# Side-chain changes in a minibinder against an E. coli glycosyltransferase

The target, a glycosyltransferase family 4 protein from Escherichia coli: MINNFAVDDYRIKVVKNFIDAPSYPVQKGSEEENNILLIIGRIDLNQKRQDLFLDFFVKSELSDFFEVHIIGDGSDEVSQTVRNKYNGMHNVYFCGWLSSNDVVQRLAQCRCVIIPSKFEGVPLVMIEAIKLGKIVIASNVDGMKEYLPPQWLFDVNEMSDSLRIISYLNEKPKVFEDLLPVVQKKFNQIFDPIENSKNFMNLINNKK

The starting binder, 77 residues long: MEIEYELRIRPLEDGDTTVIIRQFAVDENGERKLLNIASVVIDEEREEVTVPRYKRVDKSYPPLVVSYEFVKALLDQ

Predicted starting complex, target first:
């Protein structure tokens, strides 16, 4: 894991009056697909830290290419405070609690799940995401650090590292994706995927 | 109208380099309009690029064509 890497560790260069030589594409880039960074859970700024992640996201280069979707809600006051802070952002979505079918659709569509928590037990969202074949970028706290590979974990005290890991996922996806079958096998040995999916869906469905 | 490029350049651990290329149209008053954004990874050893992400901001303007030679020419300015 890269330590102490700054979020904006880019050298900046401006090129003016460049005469663009005609060329045909040698490489095609990916389309703007699979561009959702997904956070699922109660909005809790102390434990789940959705706002802290968003503060770093909106200043990062990732905000040019990605959307953050936040499924869940908190108390009316907390939820309104967070929503008001980011309501001008075109690529940040506060979805509220969705039906279990809609949650599954967002999980299927997302690039990765983000769990930027200060502390956890073993979160159901982590287990469900792994079952569905999704990369989970998470803080290195108890309840997650025992199960996820170090490549997917960031220092809980360095939220900027989460953005660097997501950038690296974008730049070198095989580093992360090649680990996924191993992580899924480990999770299937530790957790009952049917029972955990039922518990996850019950959690989602019991929100009003 | 003139075209201007802003490059944000960062080395990767494996020796490759990532470059975020932002392409602007600049009018006679110096006001910039973003046309295209590309996230590019340069493999110097193979003289290749990949483009993990690409966004057309102004779809009325032609797409940015990214090749290894194009990116190197920008970097060498």
């Amino acid at each position: 894991m890269i330590n102490n890497f700054a979020v904006d560790d880019y050298r900046i260069k401006v090129v003016k009056n460049f005469i663009d030589a005609p060329s045909y594409p040698v490489q095609k880039g990916s389309e703007e697909e699979n561009n959702i960074l997904l956070i699922i859970g109660r909005i809790d700024l102390n434990q789940k830290r959705q706002d802290l992640f968003l503060d770093f996201f909106v200043k990062s280069e990732l905000s040019d290419f990605f959307e953050v979707h936040i499924i869940g809600d908190g108390s009316d006051e907390v939820s309104q405070t967070v929503r008001n802070k980011y309501n001008g952002m075109h690529n940040v979505y506060f979805c509220g609690w969705l039906s279990s079918n809609d949650v599954v659709q967002r999980l299927a569509q997302c690039r990765c799940v983000i769990i930027p928590s200060k502390f956890e037990g073993v979160p159901l969202v982590m287990i469900e995401a792994i079952k569905l074949g999704k990369i989970v970028i998470a803080s290195n706290v108890d309840g997650m650090k025992e199960y996820l590979p170090p490549q997917w974990l960031f220092d809980v005290n360095e939220m900027s590292d989460s953005l660097r890991i997501i950038s690296y996922l974008n730049e070198k996806p095989k580093v992360f994706e090649d680990l996924l079958p191993v992580v899924q096998k480990k999770f299937n040995q530790i957790f009952d995927p049917i029972e955990n999916s039922k518990n996850f869906m019950n959690l989602i469905n019991n929100k009003k | 109208m003139e075209i201007e490029y802003e490059l944000r350049i960062r080395p990767l651990e494996d020796g490759d380099t990532t470059v975020i290329i932002r392409q602007f149209a600049v009018d006679e008053n110096g006001e910039r309009k973003l046309l295209n954004i590309a996230s590019v990874v340069i493999d110097e050893e193979r003289e290749e690029v990949t483009v993990p992400r690409y966004k057309r901001v102004d779809k009325s303007y032609p797409p940015l064509v990214v090749s290894y030679e194009f990116v190197k020419a920008l970097l060498d300015q």

The site combined an exposed strand with a helical surface. The binder's first strand paired with target R11, K13 and V15 through backbone hydrogen bonds, while its helix leaned on target F18. The binder's sheet covered target F65, among the acidic E61, D64 and E171.

All structures and binding outcomes here were estimated by computation, and none was measured.

## Step 1: I37F

Relative to the running best, here the starting design, I37F was predicted to weaken the interaction. Binder I37, on the third strand, had rested against target D64 and F65. The variant could not be placed reliably, perhaps because a rigid ring was too bulky there, and it was dropped.

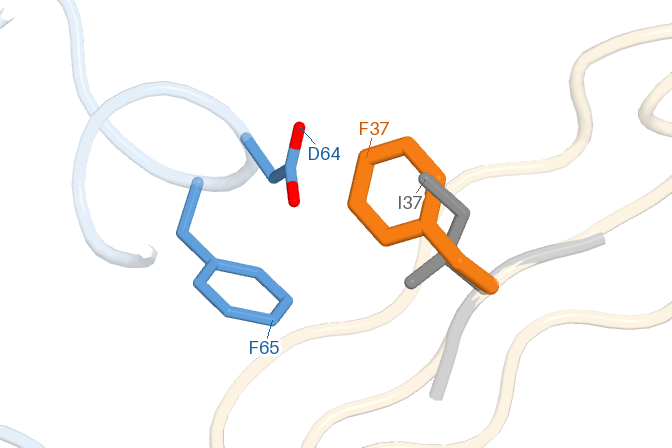
I37F beside target D64 and F65, with the old side chain gray, the new one orange and target residues blue. In every panel, a dashed line is a polar contact in that particular model; some don't hold up in repeat predictions, and the text doesn't count them.

## Step 2: L7E, P52V and K55R

The computed verdict on L7E, P52V and K55R was greatly reduced binding. Binder L7 had paired with target K13, P52 had touched target N170, and K55 had hydrogen-bonded to the backbone of target D64. No dependable complex emerged to show which change was responsible, and none was kept.

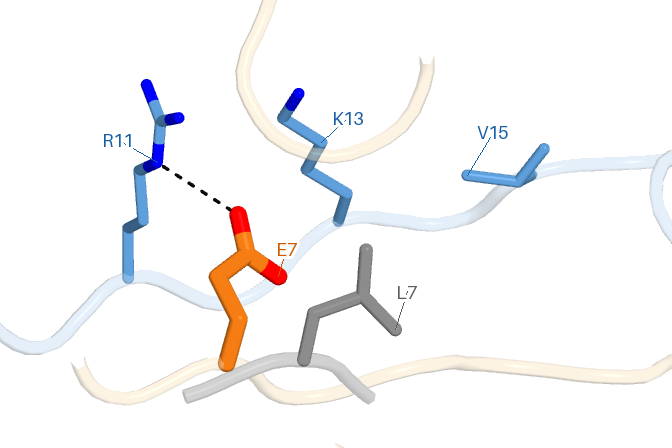
L7E with target R11, K13 and V15.

## Step 3: I37M

If tested, I37M would be expected to come out level with the running best. The flexible methionine preserved the contacts with target D64 and F65. Binder I20 gained contact with F65, while K55 lost its hydrogen bond to D64. The starting design stayed.

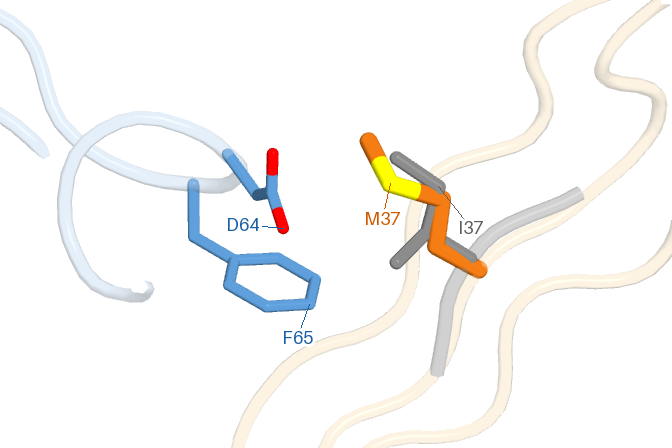
I37M with target D64 and F65.

## Step 4: T18S, I37M and V65P

Against the target, the T18S, I37M and V65P form was predicted to perform better, and it became the running best. Binder S18 kept threonine's hydrogen bond to target E171, M37 still lay on target D64 and F65, and the loop residue P65 newly grazed target Q27. Since I37M alone had been neutral, the gain probably involved the other changes.

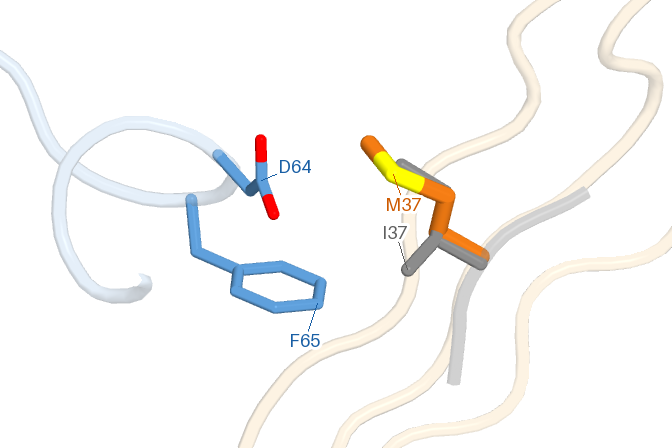
I37M with target D64 and F65.

## Step 5: Q77E

Relative to the running best, Q77E made the modelled interaction neither stronger nor weaker. The binder's last residue lay against target V15 and F18 in both forms, so the added charge apparently mattered little. The change was not retained.

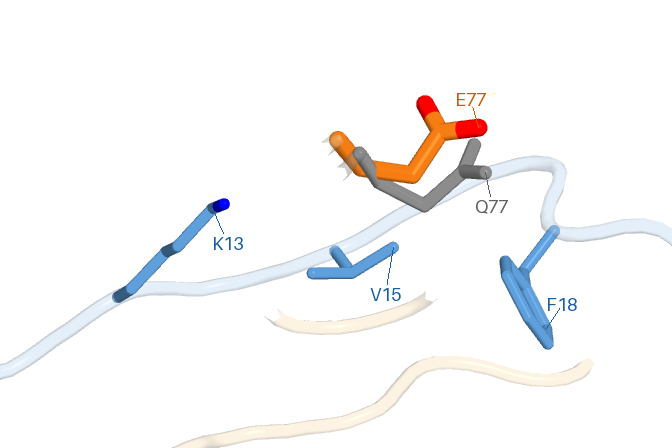
Q77E with target K13, V15 and F18.

## Step 6: E2M, E13D, D14N and R53Y

The predicted verdict on E2M, E13D, D14N and R53Y was a large loss of binding. Binder E2 and E13 had been peripheral, but D14 had formed a salt bridge with target K172, which neutral asparagine cannot do. Binder R53 had hydrogen-bonded to target N170 and the backbone of E33 and N34. With no trustworthy placement, the cause remained open, and the set was discarded.

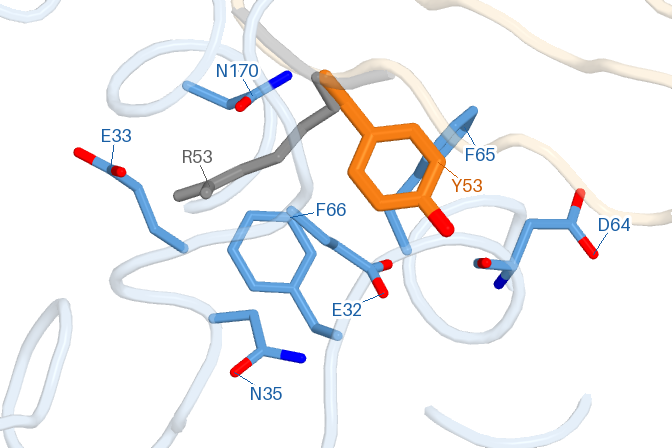
R53Y, laid onto the earlier design's pose, with target residues including E33, F65, F66 and N170.

## Step 7: I20V, S39R and V66I

In a test, I20V, S39R and V66I would be expected to fall behind the running best. Binder R39 made new salt bridges with target E61 and E171, but the shorter V20 lost contact with E61, and R53 lost its hydrogen bond to target N170. Binder I66 only brushed target V26. The added charge pairs evidently did not compensate, and the set was dropped.

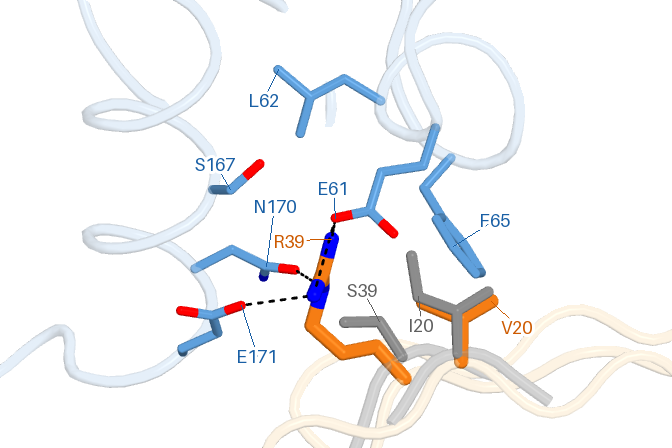
S39R and I20V with target residues including E61, F65, N170 and E171.

## Step 8: Y5I, R8K, L12Q and P52K

The Y5I, R8K, L12Q and P52K form performed far worse in the prediction and was rejected. Binder Y5 had lain on target F18, R8 had formed a salt bridge with target E61, and L12 and P52 had touched target E171 and N170, respectively. The variant had no credible bound arrangement, so the loss could not be traced to one change.

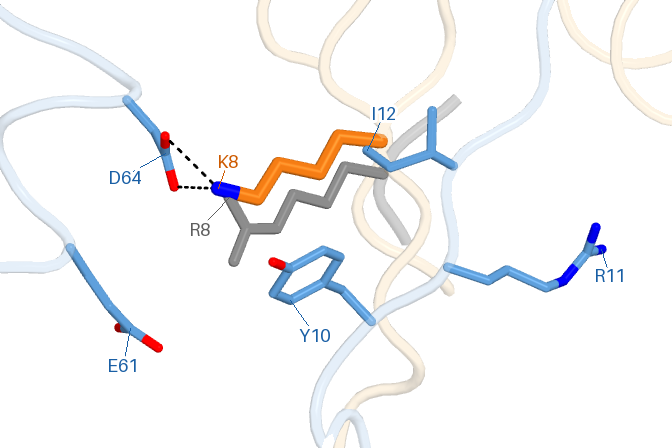
R8K with target Y10, R11, I12, E61 and D64.

## Step 9: I9V

Relative to the running best, I9V was predicted to strengthen the interaction, and it was carried forward. Binder V9 kept the backbone hydrogen bond to target R11 but gave up isoleucine's packing against R11 and K13. Meanwhile, binder I20 reached target Y10, and R22 formed a salt bridge with target E61. The smaller side chain, still well suited to a strand, may have let the sheet settle more favorably.

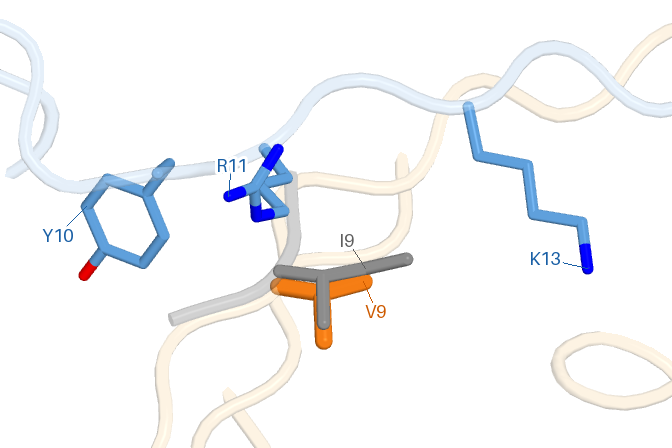
I9V with target Y10, R11 and K13.

## Step 10: E13P, R53S, V66I and Q77S

The computed verdict on E13P, R53S, V66I and Q77S was improved binding, and all were kept. Binder P13 gained contact with the ring of target Y168. Binder S53 retained target F65 and the hydrogen bond to N170, shedding arginine's other contacts and a possible repulsion from target R111. Binder S77 left target F18 and gained a backbone hydrogen bond with K13, while I66 stayed marginal. No single change could be credited.

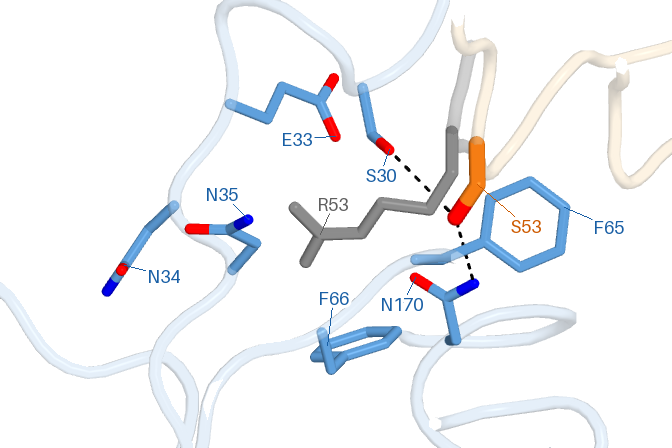
R53S with target residues including E33, F65, F66 and N170.

## Step 11: I3L

If tested, I3L should, by prediction, finish level with the running best. Either side chain merely skimmed target N17, leaving little for the swap to affect. The binder kept I3.

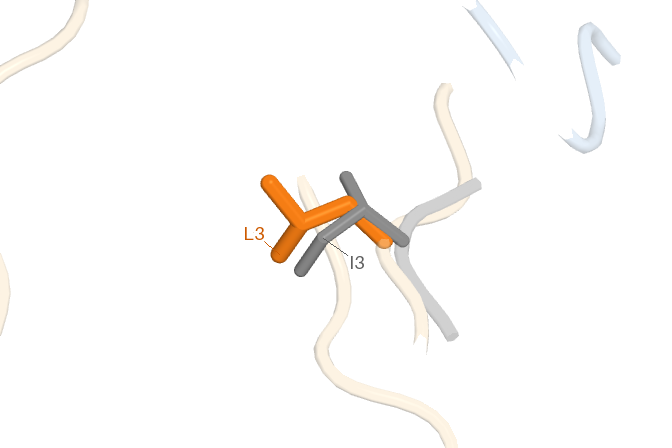
I3L, with no target residue close enough to be drawn.

## Step 12: R32F, V41A, L64Y and L75M

Against the target, the R32F, V41A, L64Y and L75M form was predicted to perform far worse. Binder V41 had touched target E171, and L75 had made a backbone hydrogen bond with target K13. Binder R32 and L64 had no persistent target contact. The variant could not be positioned with confidence, leaving the loss unexplained, and it was set aside.

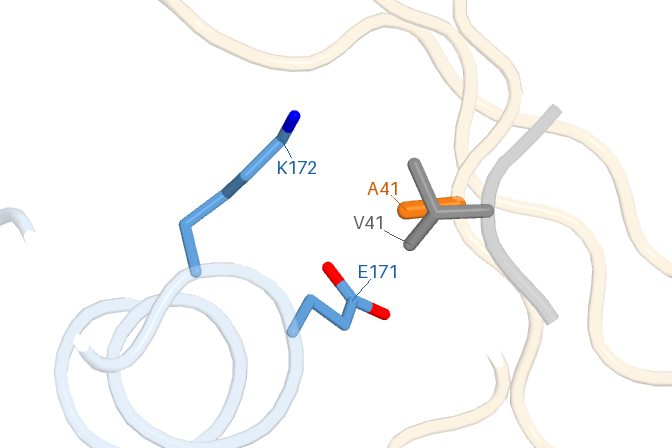
V41A with target E171 and K172.

## Step 13: L12F, M37A and S39V

Relative to the running best, L12F, M37A and S39V weakened the modelled interaction. Binder F12 met the same target residues as leucine had: Y168, E171 and K172. Binder V39 added contact with E171, but A37 no longer reached target D64, and P13 lost Y168. Either the added bulk or the shortening could have contributed, and nothing was kept.

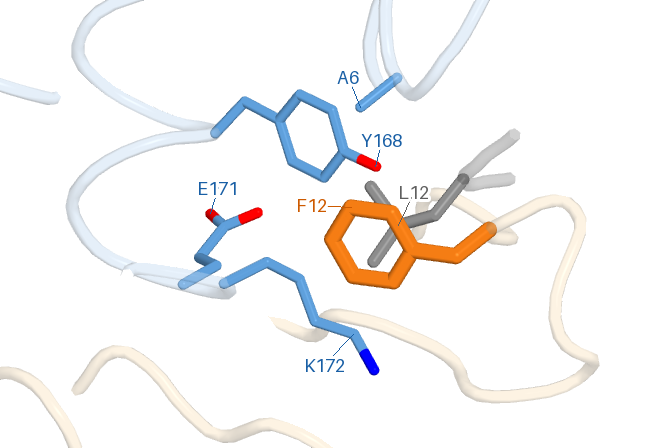
L12F with target A6, Y168, E171 and K172.

## Step 14: V9I, I20V and S53R

The predicted verdict on V9I, I20V and S53R was reduced binding, so the running best stood. Binder I9 recovered its packing on target R11 and K13. Binder R53 hydrogen-bonded to the target backbone again but returned a positive charge near target R111. Binder V20 lost target Y10, and R22 lost its salt bridge to E61. The result agreed with steps 9 and 10 without isolating a cause.

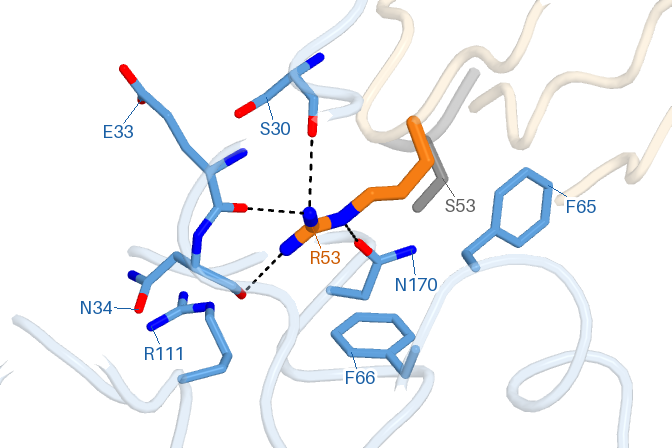
S53R with target residues including E33, F65, R111 and N170.

## Step 15: K55D

If tested, K55D would be expected to come out far behind the running best. Binder K55 had donated a hydrogen bond to the backbone of target D64, whereas aspartate scarcely reached D64 or F65. That bond had vanished in step 3 without a net penalty, so placing a negative charge beside the acidic D64 was probably also costly. Lysine stayed.

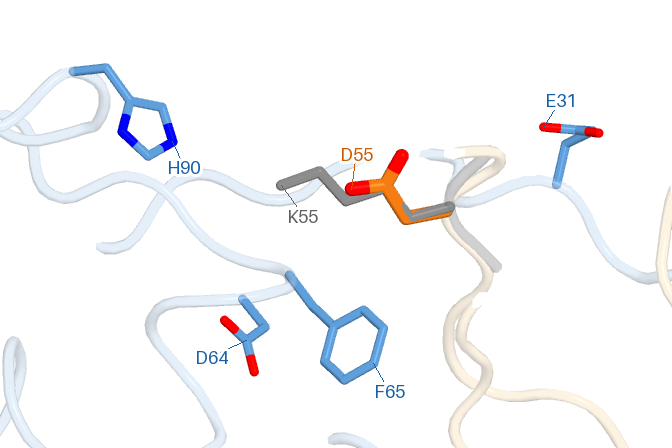
K55D with target E31, D64, F65 and H90.

## Step 16: S39N

Against the target, the S39N form was predicted to perform better, and it became the running best. Binder N39 lay against target F65 as serine had, and S18 regained packing against target E171. A modestly larger, neutral polar group may have fitted better, though the contacts did not clearly explain the gain.

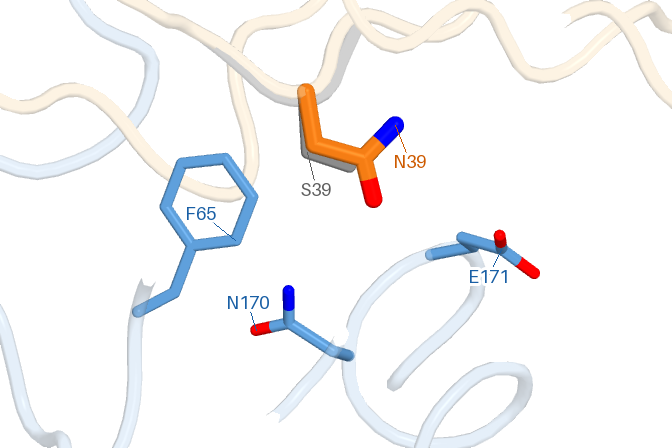
S39N with target F65, N170 and E171.

## The final design

The best design overall came from step 16: MEIEYELRVRPLPDGDTSVIIRQFAVDENGERKLLNMANVVIDEEREEVTVPSYKRVDKSYPPLPISYEFVKALLDS

It carried I9V, E13P, T18S, M37 in place of I37, S39N, R53S, V65P, V66I and Q77S. Its interface was modelled with confidence, and its predicted binding was far better than that of the starting design.

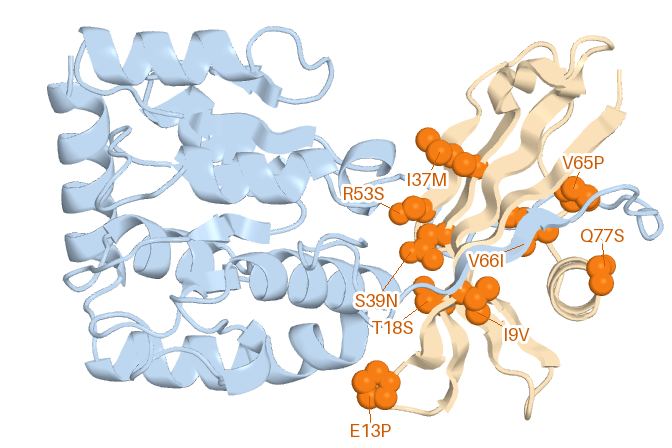
The final complex, with the target pale blue, the binder pale orange and side chains that differ from the start as orange spheres.

## What the target wants from a binder

The predictions favored a binder strand whose positions 5, 7 and 9 paired with target V15, K13 and R11, with valine preferred to isoleucine at 9. Binder Y5, F70, A73 and L74 supplied a largely nonpolar cover for target F18.

Around target F65, they favored moderate size: isoleucine or methionine at binder position 37 and asparagine at 39. The best design also had I20 and S53 there, and P13 against target Y168, though none of these was examined alone.

Complementary charges framed this surface, with binder R8 and R22 facing target E61, R10 facing E171, K55 near D64, and D14 and D16 facing K172. The clearest things to avoid, according to the predictions, were aspartate at binder position 55 and phenylalanine at 37. Extra salt bridges or hydrogen bonds did not by themselves ensure better predicted binding.